The target is the bacterial thiamine biosynthesis protein ThiS.

Target sequence: MKIAVNGEEVILKQAVNVERLLELQKVEMANYVTVQINDEIVDREDFENTLLKEGDSVEFLYFMGGGAA

Starting minibinder: SRAIYLVRADGKVPEAEGGEPPSPSDLRETLEDLKASKPYMEDPDEYESHLTLLAKTLENLIKEAKEDPYGSPKDIKEYKEVLKDVRKELKKLQ

Structure prediction before any mutation:
């Protein structure tokens, strides 16, 4: 199946969840990464239970700024 | 108040709907927040990683501002000043 990760095509040989995708893509600072699928944030507690499907667009992003006032 | 922005691991700011790129003052505040957060980070490599991401973000913002015909020379100068201080922090870790 084909998905997009940060705008680039990734071919998966089998269905994977978000947690597995983070491992396969060797995502840096995984404890701080924000995951969006099709522009919607996936809560970290749902990583294990969220399967990727054909044509999904995945963004790995990091929050910057936002310190307390 | 402080701006919140999202970046990719290579420092590129994703194109947000109608969003402006983070300003030099936003990046300065991010640096100061990182410095203040350092004592609460369990892994010192996490501080270096966040500083590296901030440096990459600044480098991309400077490049984009230089390529923009309406880019502000003042903003470019201010981005460079923040980048200098980020690189100084990184040097302390080496």
């Amino acid at each position: 199946m084909k998905i997009a990760v940060n705008g680039e095509e990734v071919i998966l040989k089998q269905a994977v969840n978000v947690e597995r995708l983070l491992e396969l893509q060797k995502v840096e600072m995984a404890n701080y990464v924000t995951v969006q699928i099709n522009d919607e944030i996936v809560d970290r507690e749902d990583f294990e239970n969220t399967l990727l499907k054909e044509g999904d667009s995945v963004e790995f992003l990091y929050f910057m700024g936002g310190g307390a006032a | 108040s402080r701006a919140i922005y999202l970046v990719r691991a290579d420092g590129k700011v994703p194109e947000a709907e109608g969003g402006e790129p983070p300003s030099p003052s936003d990046l300065r505040e991010t640096l100061e927040d990182l410095k203040a957060s350092k004592p609460y980070m369990e892994d010192p490599d996490e501080y270096e990683s966040h500083l590296t991401l901030l440096a990459k973000t600044l480098e991309n913002l400077i490049k984009e501002a230089k390529e923009d015909p309406y880019g502000s020379p003042k903003d470019i100068k201010e981005y460079k000043e923040v980048l200098k201080d980020v690189r100084k922090e990184l040097k302390k870790l080496q």

All structures and binding effects described here are computed predictions, and none has been measured.

Val7→Phe, in the binder's first strand, gives a large predicted loss against the starting design, which remains the parent. Val7 makes a backbone hydrogen bond with target Tyr62 and rests against target Met64. The variant cannot be placed reliably on the target, perhaps because the ring is too bulky to let the strands pair.

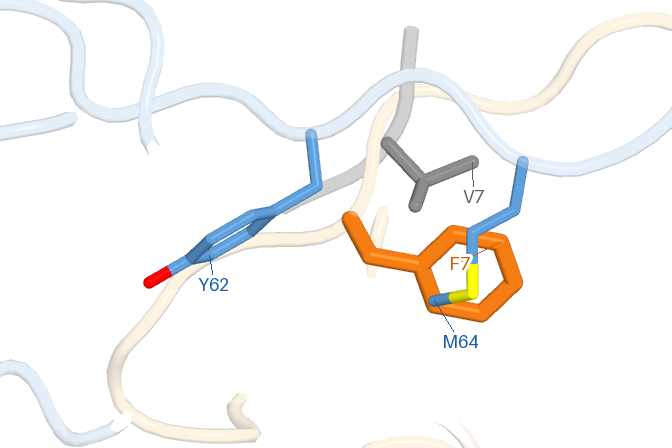
Val7→Phe, with the old side chain in gray, the new one in orange, and target Tyr62 and Met64 in blue. Only one of the repeated predictions is pictured each time, with dashes for its possible hydrogen bonds; the text goes by what most predictions agree on, which may be fewer bonds.

With Pro14→Val, predicted affinity increases, and the variant becomes the parent. Both residues contact target Leu61 from the binder's second strand. Valine generally suits a strand better than proline does, so it may support the sheet while keeping the hydrophobic contact.

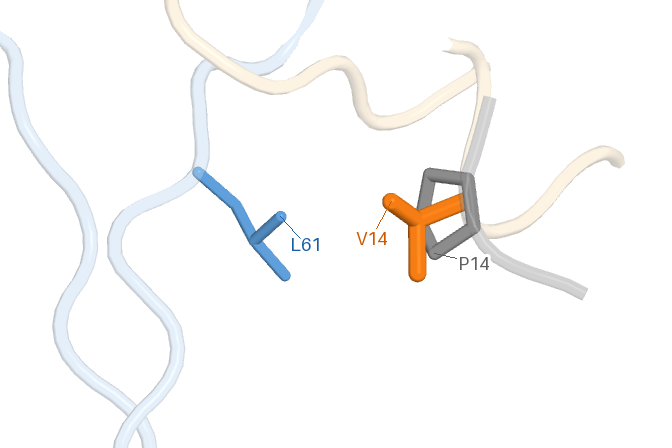
Pro14→Val beside target Leu61.

His50→Trp, in the binder's second helix, leaves predicted affinity about the same and is not kept. Histidine touches target Met29 and Tyr32, and the larger indole also reaches Tyr62 and Met64. However, binder Arg8 loses its contact with target Asn6 and its salt bridge to Glu59, which may offset the added packing.

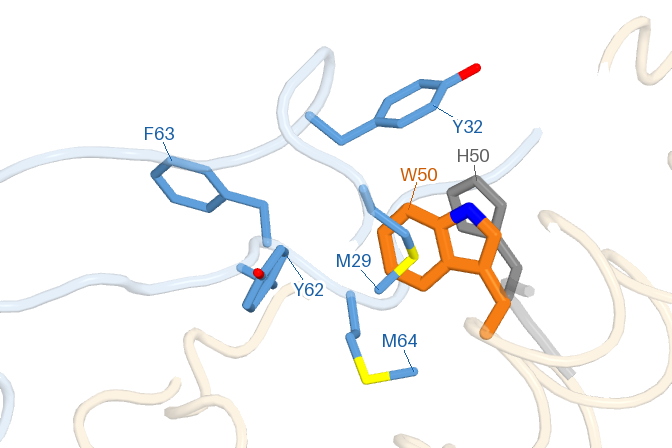
His50→Trp among target Met29, Tyr32, Tyr62 and Met64.

Tyr5→Phe is predicted to be neutral, so the parent keeps tyrosine. Either first-strand residue lies against target Met64 and hydrogen-bonds to it through the backbone, suggesting that the hydroxyl adds little.

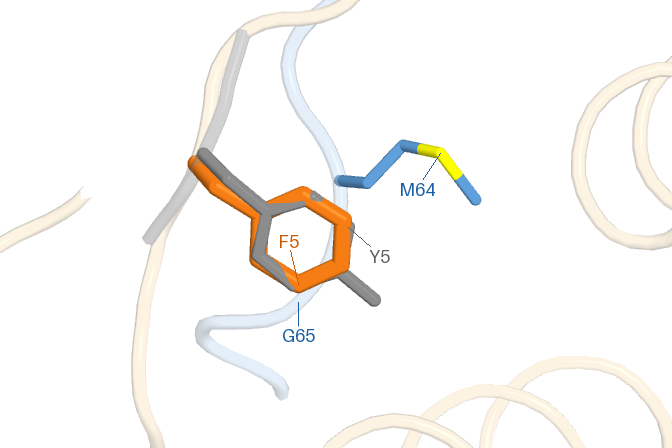
Tyr5→Phe next to target Met64 and Gly65.

Ser49→Phe brings a predicted gain and is carried forward. From the second helix, serine reaches only target Met29, whereas phenylalanine also meets Glu28 and Tyr62. The broader surface covered by the ring probably outweighs the contact that binder His50 loses with target Tyr32.

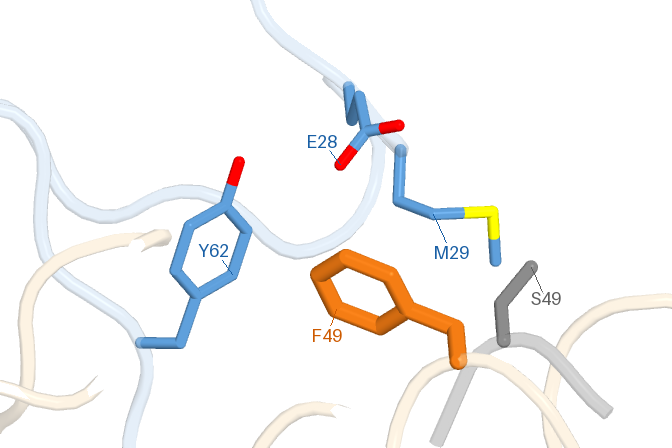
Ser49→Phe with target Glu28, Met29 and Tyr62.

For Arg8→Ala/Glu15→Asn/Phe49→Pro, predicted affinity decreases sharply, and the parent stands. Alanine gives up Arg8's salt bridge to target Glu59 and its hydrogen bond to the target backbone at Asn6. Asn15 drops a hydrogen bond to target Gln36, and Pro49 retains only target Met29 and may distort its helix. New contacts from binder His50 and Leu53 evidently do not compensate, though the loss cannot be assigned to one change.

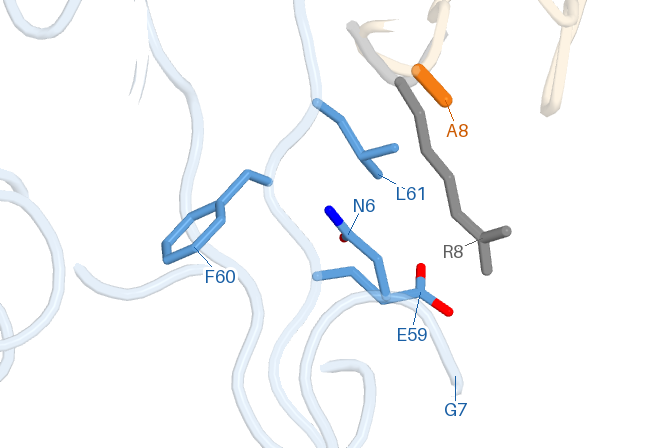
Arg8→Ala near target Asn6, Glu59, Phe60 and Leu61.

Ala9→Pro, in the loop after the first strand, has no clear predicted effect and is set aside. Proline settles against target Tyr62, which alanine only grazes. Binder Arg2 also picks up target Gly67 while binder Phe49 loses target Glu28, so these small shifts may cancel.

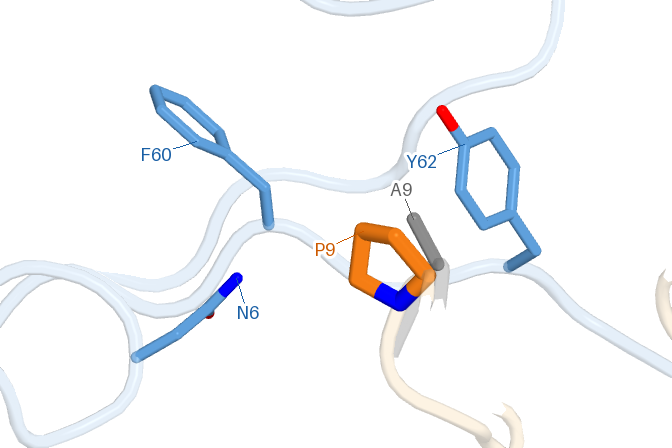
Ala9→Pro alongside target Asn6, Phe60 and Tyr62.

Predicted affinity holds roughly steady with Glu46→Asp, and glutamate stays. Either acid hydrogen-bonds to target Tyr32 and leans on it from the second helix, so both lengths seem to serve. Added contacts between Asp46 and target Met29, and between binder His50 and target Tyr32, bring no evident benefit.

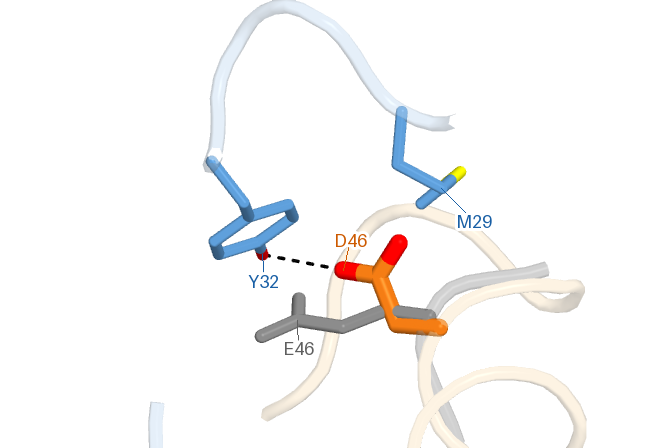
Glu46→Asp beside target Met29 and Tyr32.

Leu6→Arg produces a predicted loss and is dropped. Arginine keeps leucine's contacts with target Leu61 and Phe63 and adds a hydrogen bond to Gln36, while binder Phe49 loses target Glu28. Placing a charge on the first strand beside these hydrophobic side chains may cost more than the hydrogen bond returns.

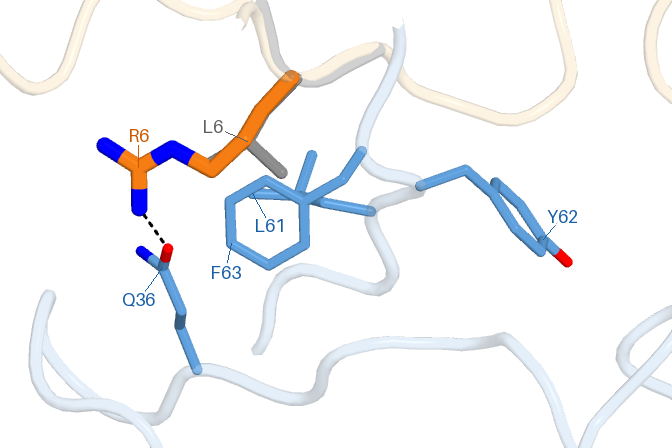
Leu6→Arg with target Gln36, Leu61 and Phe63.

With Asp33→Trp/Phe49→Ile/Leu53→Ile, predicted affinity decreases, leaving the parent in place. Trp33, in the first helix, reaches target Gly66 as binder Ile4 loses it. In the second helix, Ile49 no longer meets target Glu28 or Tyr62, and Ile53 loses target Met64. Thinner packing by this helix is a plausible cause, but the changes are not tested separately.

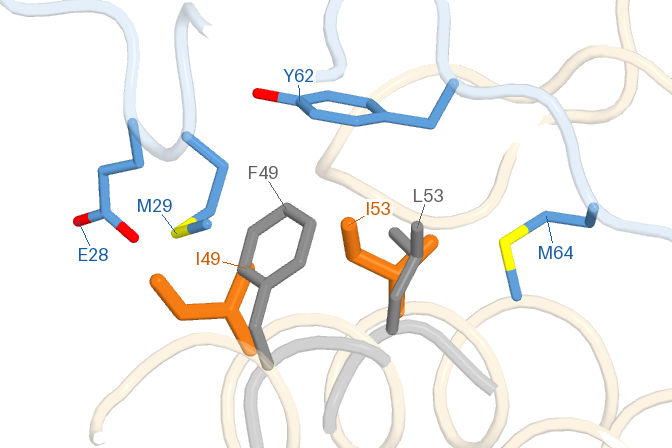
Phe49→Ile/Leu53→Ile near target Glu28, Met29, Tyr62 and Met64.

Ile4→Trp yields a predicted gain and becomes part of the parent. Isoleucine contacts target Phe63 and Gly66 from the first strand, and tryptophan keeps only Phe63. The benefit may therefore come from a better fit between the broad indole and the target's aromatic ring.

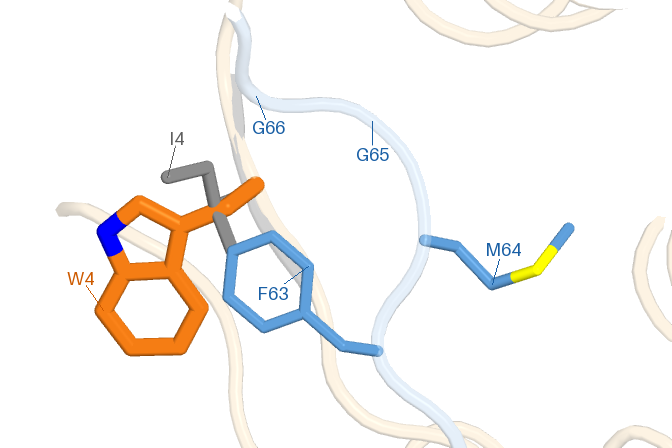
Ile4→Trp beside target Phe63 through Gly66.

Arg8→Gln lowers predicted affinity, so arginine is retained. From its loop, Arg8 forms a salt bridge with target Glu59 and a hydrogen bond to the target backbone at Asn6. The shorter, neutral glutamine makes neither and only skims the surface, which likely accounts for the loss.

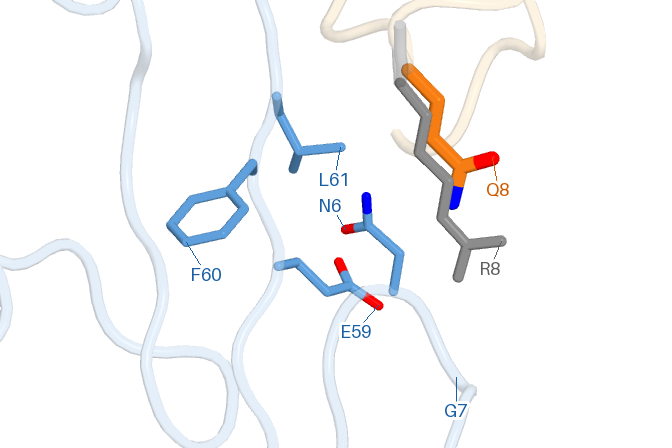
Arg8→Gln with target Asn6, Gly7 and Glu59.

Ala9→Pro, now on the parent containing Trp4, is again predicted to be neutral and is not adopted. Proline sits closer against target Tyr62 than alanine does, this time with no contacts shifting elsewhere. That extra packing appears to be worth little.

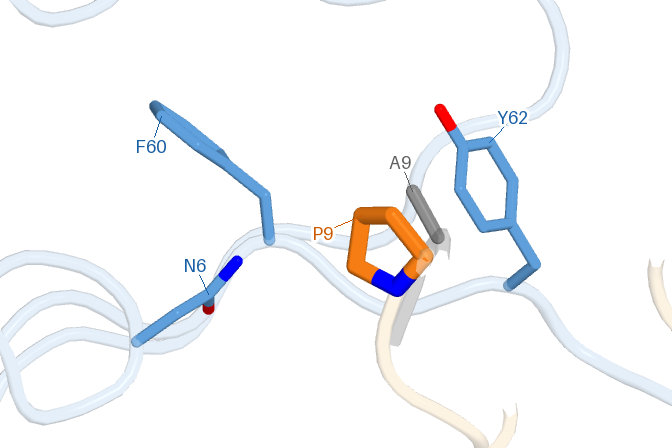
Ala9→Pro near target Asn6, Phe60 and Tyr62.

Tyr5→Phe/Ala9→Pro/Lys63→Glu shows neither a predicted gain nor a loss, and the parent is unchanged. Phe5 preserves the interactions with target Met64, and Pro9 meets target Tyr62. Binder position 63, in the second helix, has no lasting target contact with either charge. Target Met64 also exchanges a contact with binder Val7 for one with binder His50.

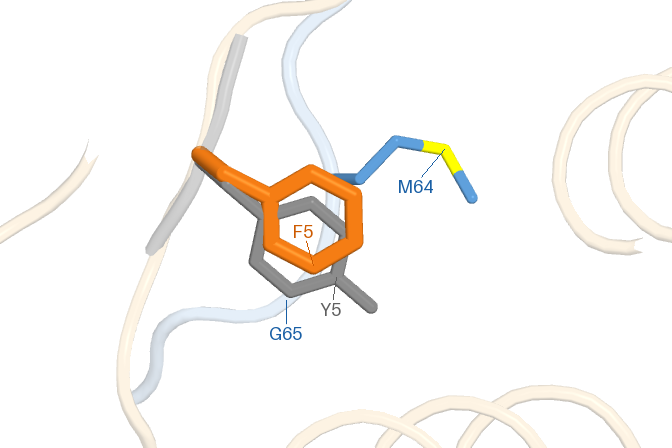
Tyr5→Phe beside target Met64 and Gly65.

Trp4→His/Tyr5→Gln/Ala9→Arg causes a large predicted loss and is discarded. His4 and Gln5 still reach target Phe63 and Met64, respectively, and Arg9 adds a salt bridge to target Glu28. Binder Leu27, Thr30 and His50 gain contacts, but binder Ala3 loses its backbone hydrogen bond to target Gly66, and binder Leu53 loses target Met64. Smaller, more polar strand residues may cover the hydrophobic surface poorly, although no single change is isolated.

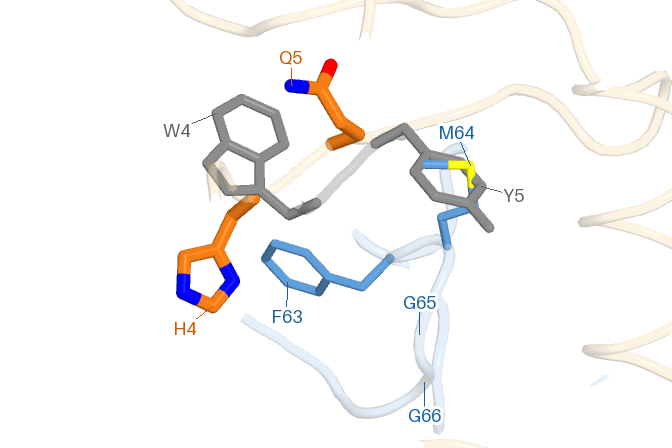
Trp4→His/Tyr5→Gln along target Phe63 through Gly66.

Glu15→Gly results in a predicted loss and is not kept. In this parent Glu15 only brushes target Gln36, and glycine has no persistent contact, so the interface offers little explanation. Glycine's flexibility may destabilize the binder's second strand.

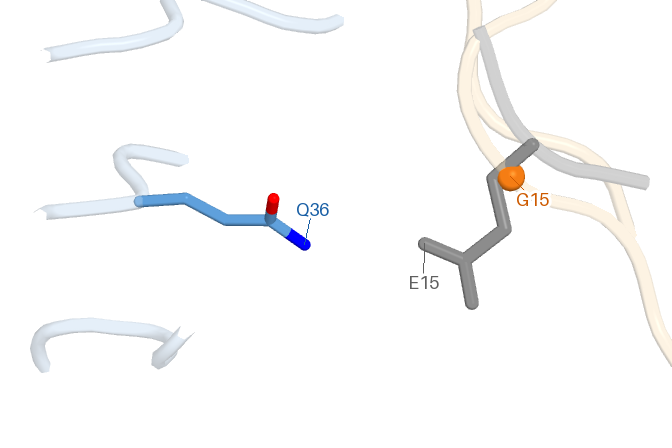
Glu15→Gly near target Gln36.

For Arg2→Gly/Leu6→Ala/His50→Trp, predicted affinity increases, and all three changes pass into the parent. Gly2 forms a backbone hydrogen bond with target Gly66, where arginine simply rests against it. Ala6 still contacts target Leu61 and Phe63. Trp50 spans target Tyr32, Tyr62 and Met64, whereas His50 in the parent just grazes Met64. Binder Thr30 also gains a contact with that methionine as binder Leu54 loses one. His50→Trp alone is neutral on an earlier parent, so the gain could stem from the other changes, the newer background or their combination.

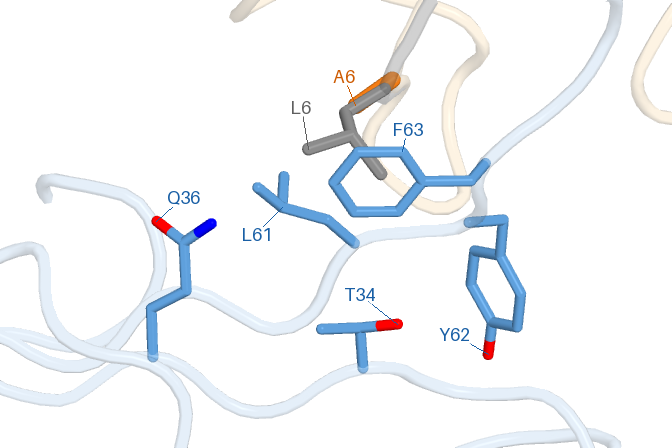
Leu6→Ala among target Thr34, Gln36, Leu61 and Phe63.

Asp43→Val makes little difference to predicted affinity, and aspartate stays. Valine lies against target Met29 and Tyr32, which aspartate hardly reaches from this binder loop. The contacts do not explain why the added packing brings no benefit.

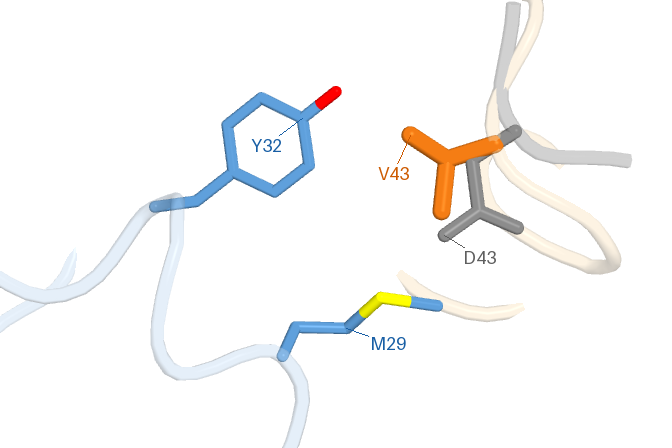
Asp43→Val next to target Met29 and Tyr32.

Arg8→Gln, on the parent containing Trp50, again gives a predicted loss and is rejected. Glutamine does contact target Asn6 here, but lacks both the hydrogen bond to its backbone and the salt bridge to target Glu59. Packing alone seems a poor substitute for those polar interactions.

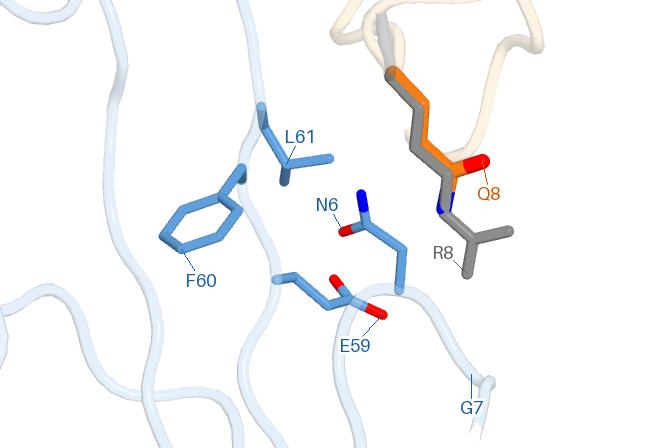
Arg8→Gln alongside target Asn6, Gly7 and Glu59.

The best design overall is Arg2→Gly/Ile4→Trp/Leu6→Ala/Pro14→Val/Ser49→Phe/His50→Trp, with a large predicted gain over the start and a confidently modelled interface.

Final minibinder: SGAWYAVRADGKVVEAEGGEPPSPSDLRETLEDLKASKPYMEDPDEYEFWLTLLAKTLENLIKEAKEDPYGSPKDIKEYKEVLKDVRKELKKLQ

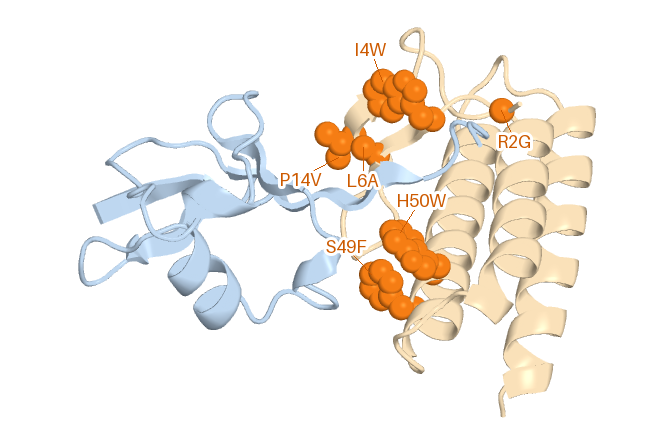
The final complex, with the target in pale blue, the binder in pale orange and side chains that differ from the start as orange spheres.

Against ThiS, the predictions favor a binder that pairs with the target backbone at Tyr62, Met64 and Gly66, here through binder positions 2, 3, 5 and 7, and covers the neighboring hydrophobic side chains. On the binder's strands, they favor tryptophan at 4 against target Phe63, tyrosine or phenylalanine at 5 and a compact valine at 7 against target Met64, and a nonpolar residue at 6 and valine at 14 against target Leu61. Arginine at 8 supplies the reach and charge for target Asn6 and Glu59.

On the binder's second helix, the favored arrangement has phenylalanine at 49 against target Met29 and Tyr62, leucine at 53 against target Tyr62 and Met64, and either acid at 46 for target Tyr32. Tryptophan fits at 50, though it accompanies a predicted gain only in combination.

The predictions argue against a bulky ring at binder position 7, arginine at 6, removing the arginine at 8, and glycine at 15. Less directly, they disfavor replacing the large aromatics at 4, 5 and 49. Extra packing at binder loop positions 9 and 43 offers little predicted benefit.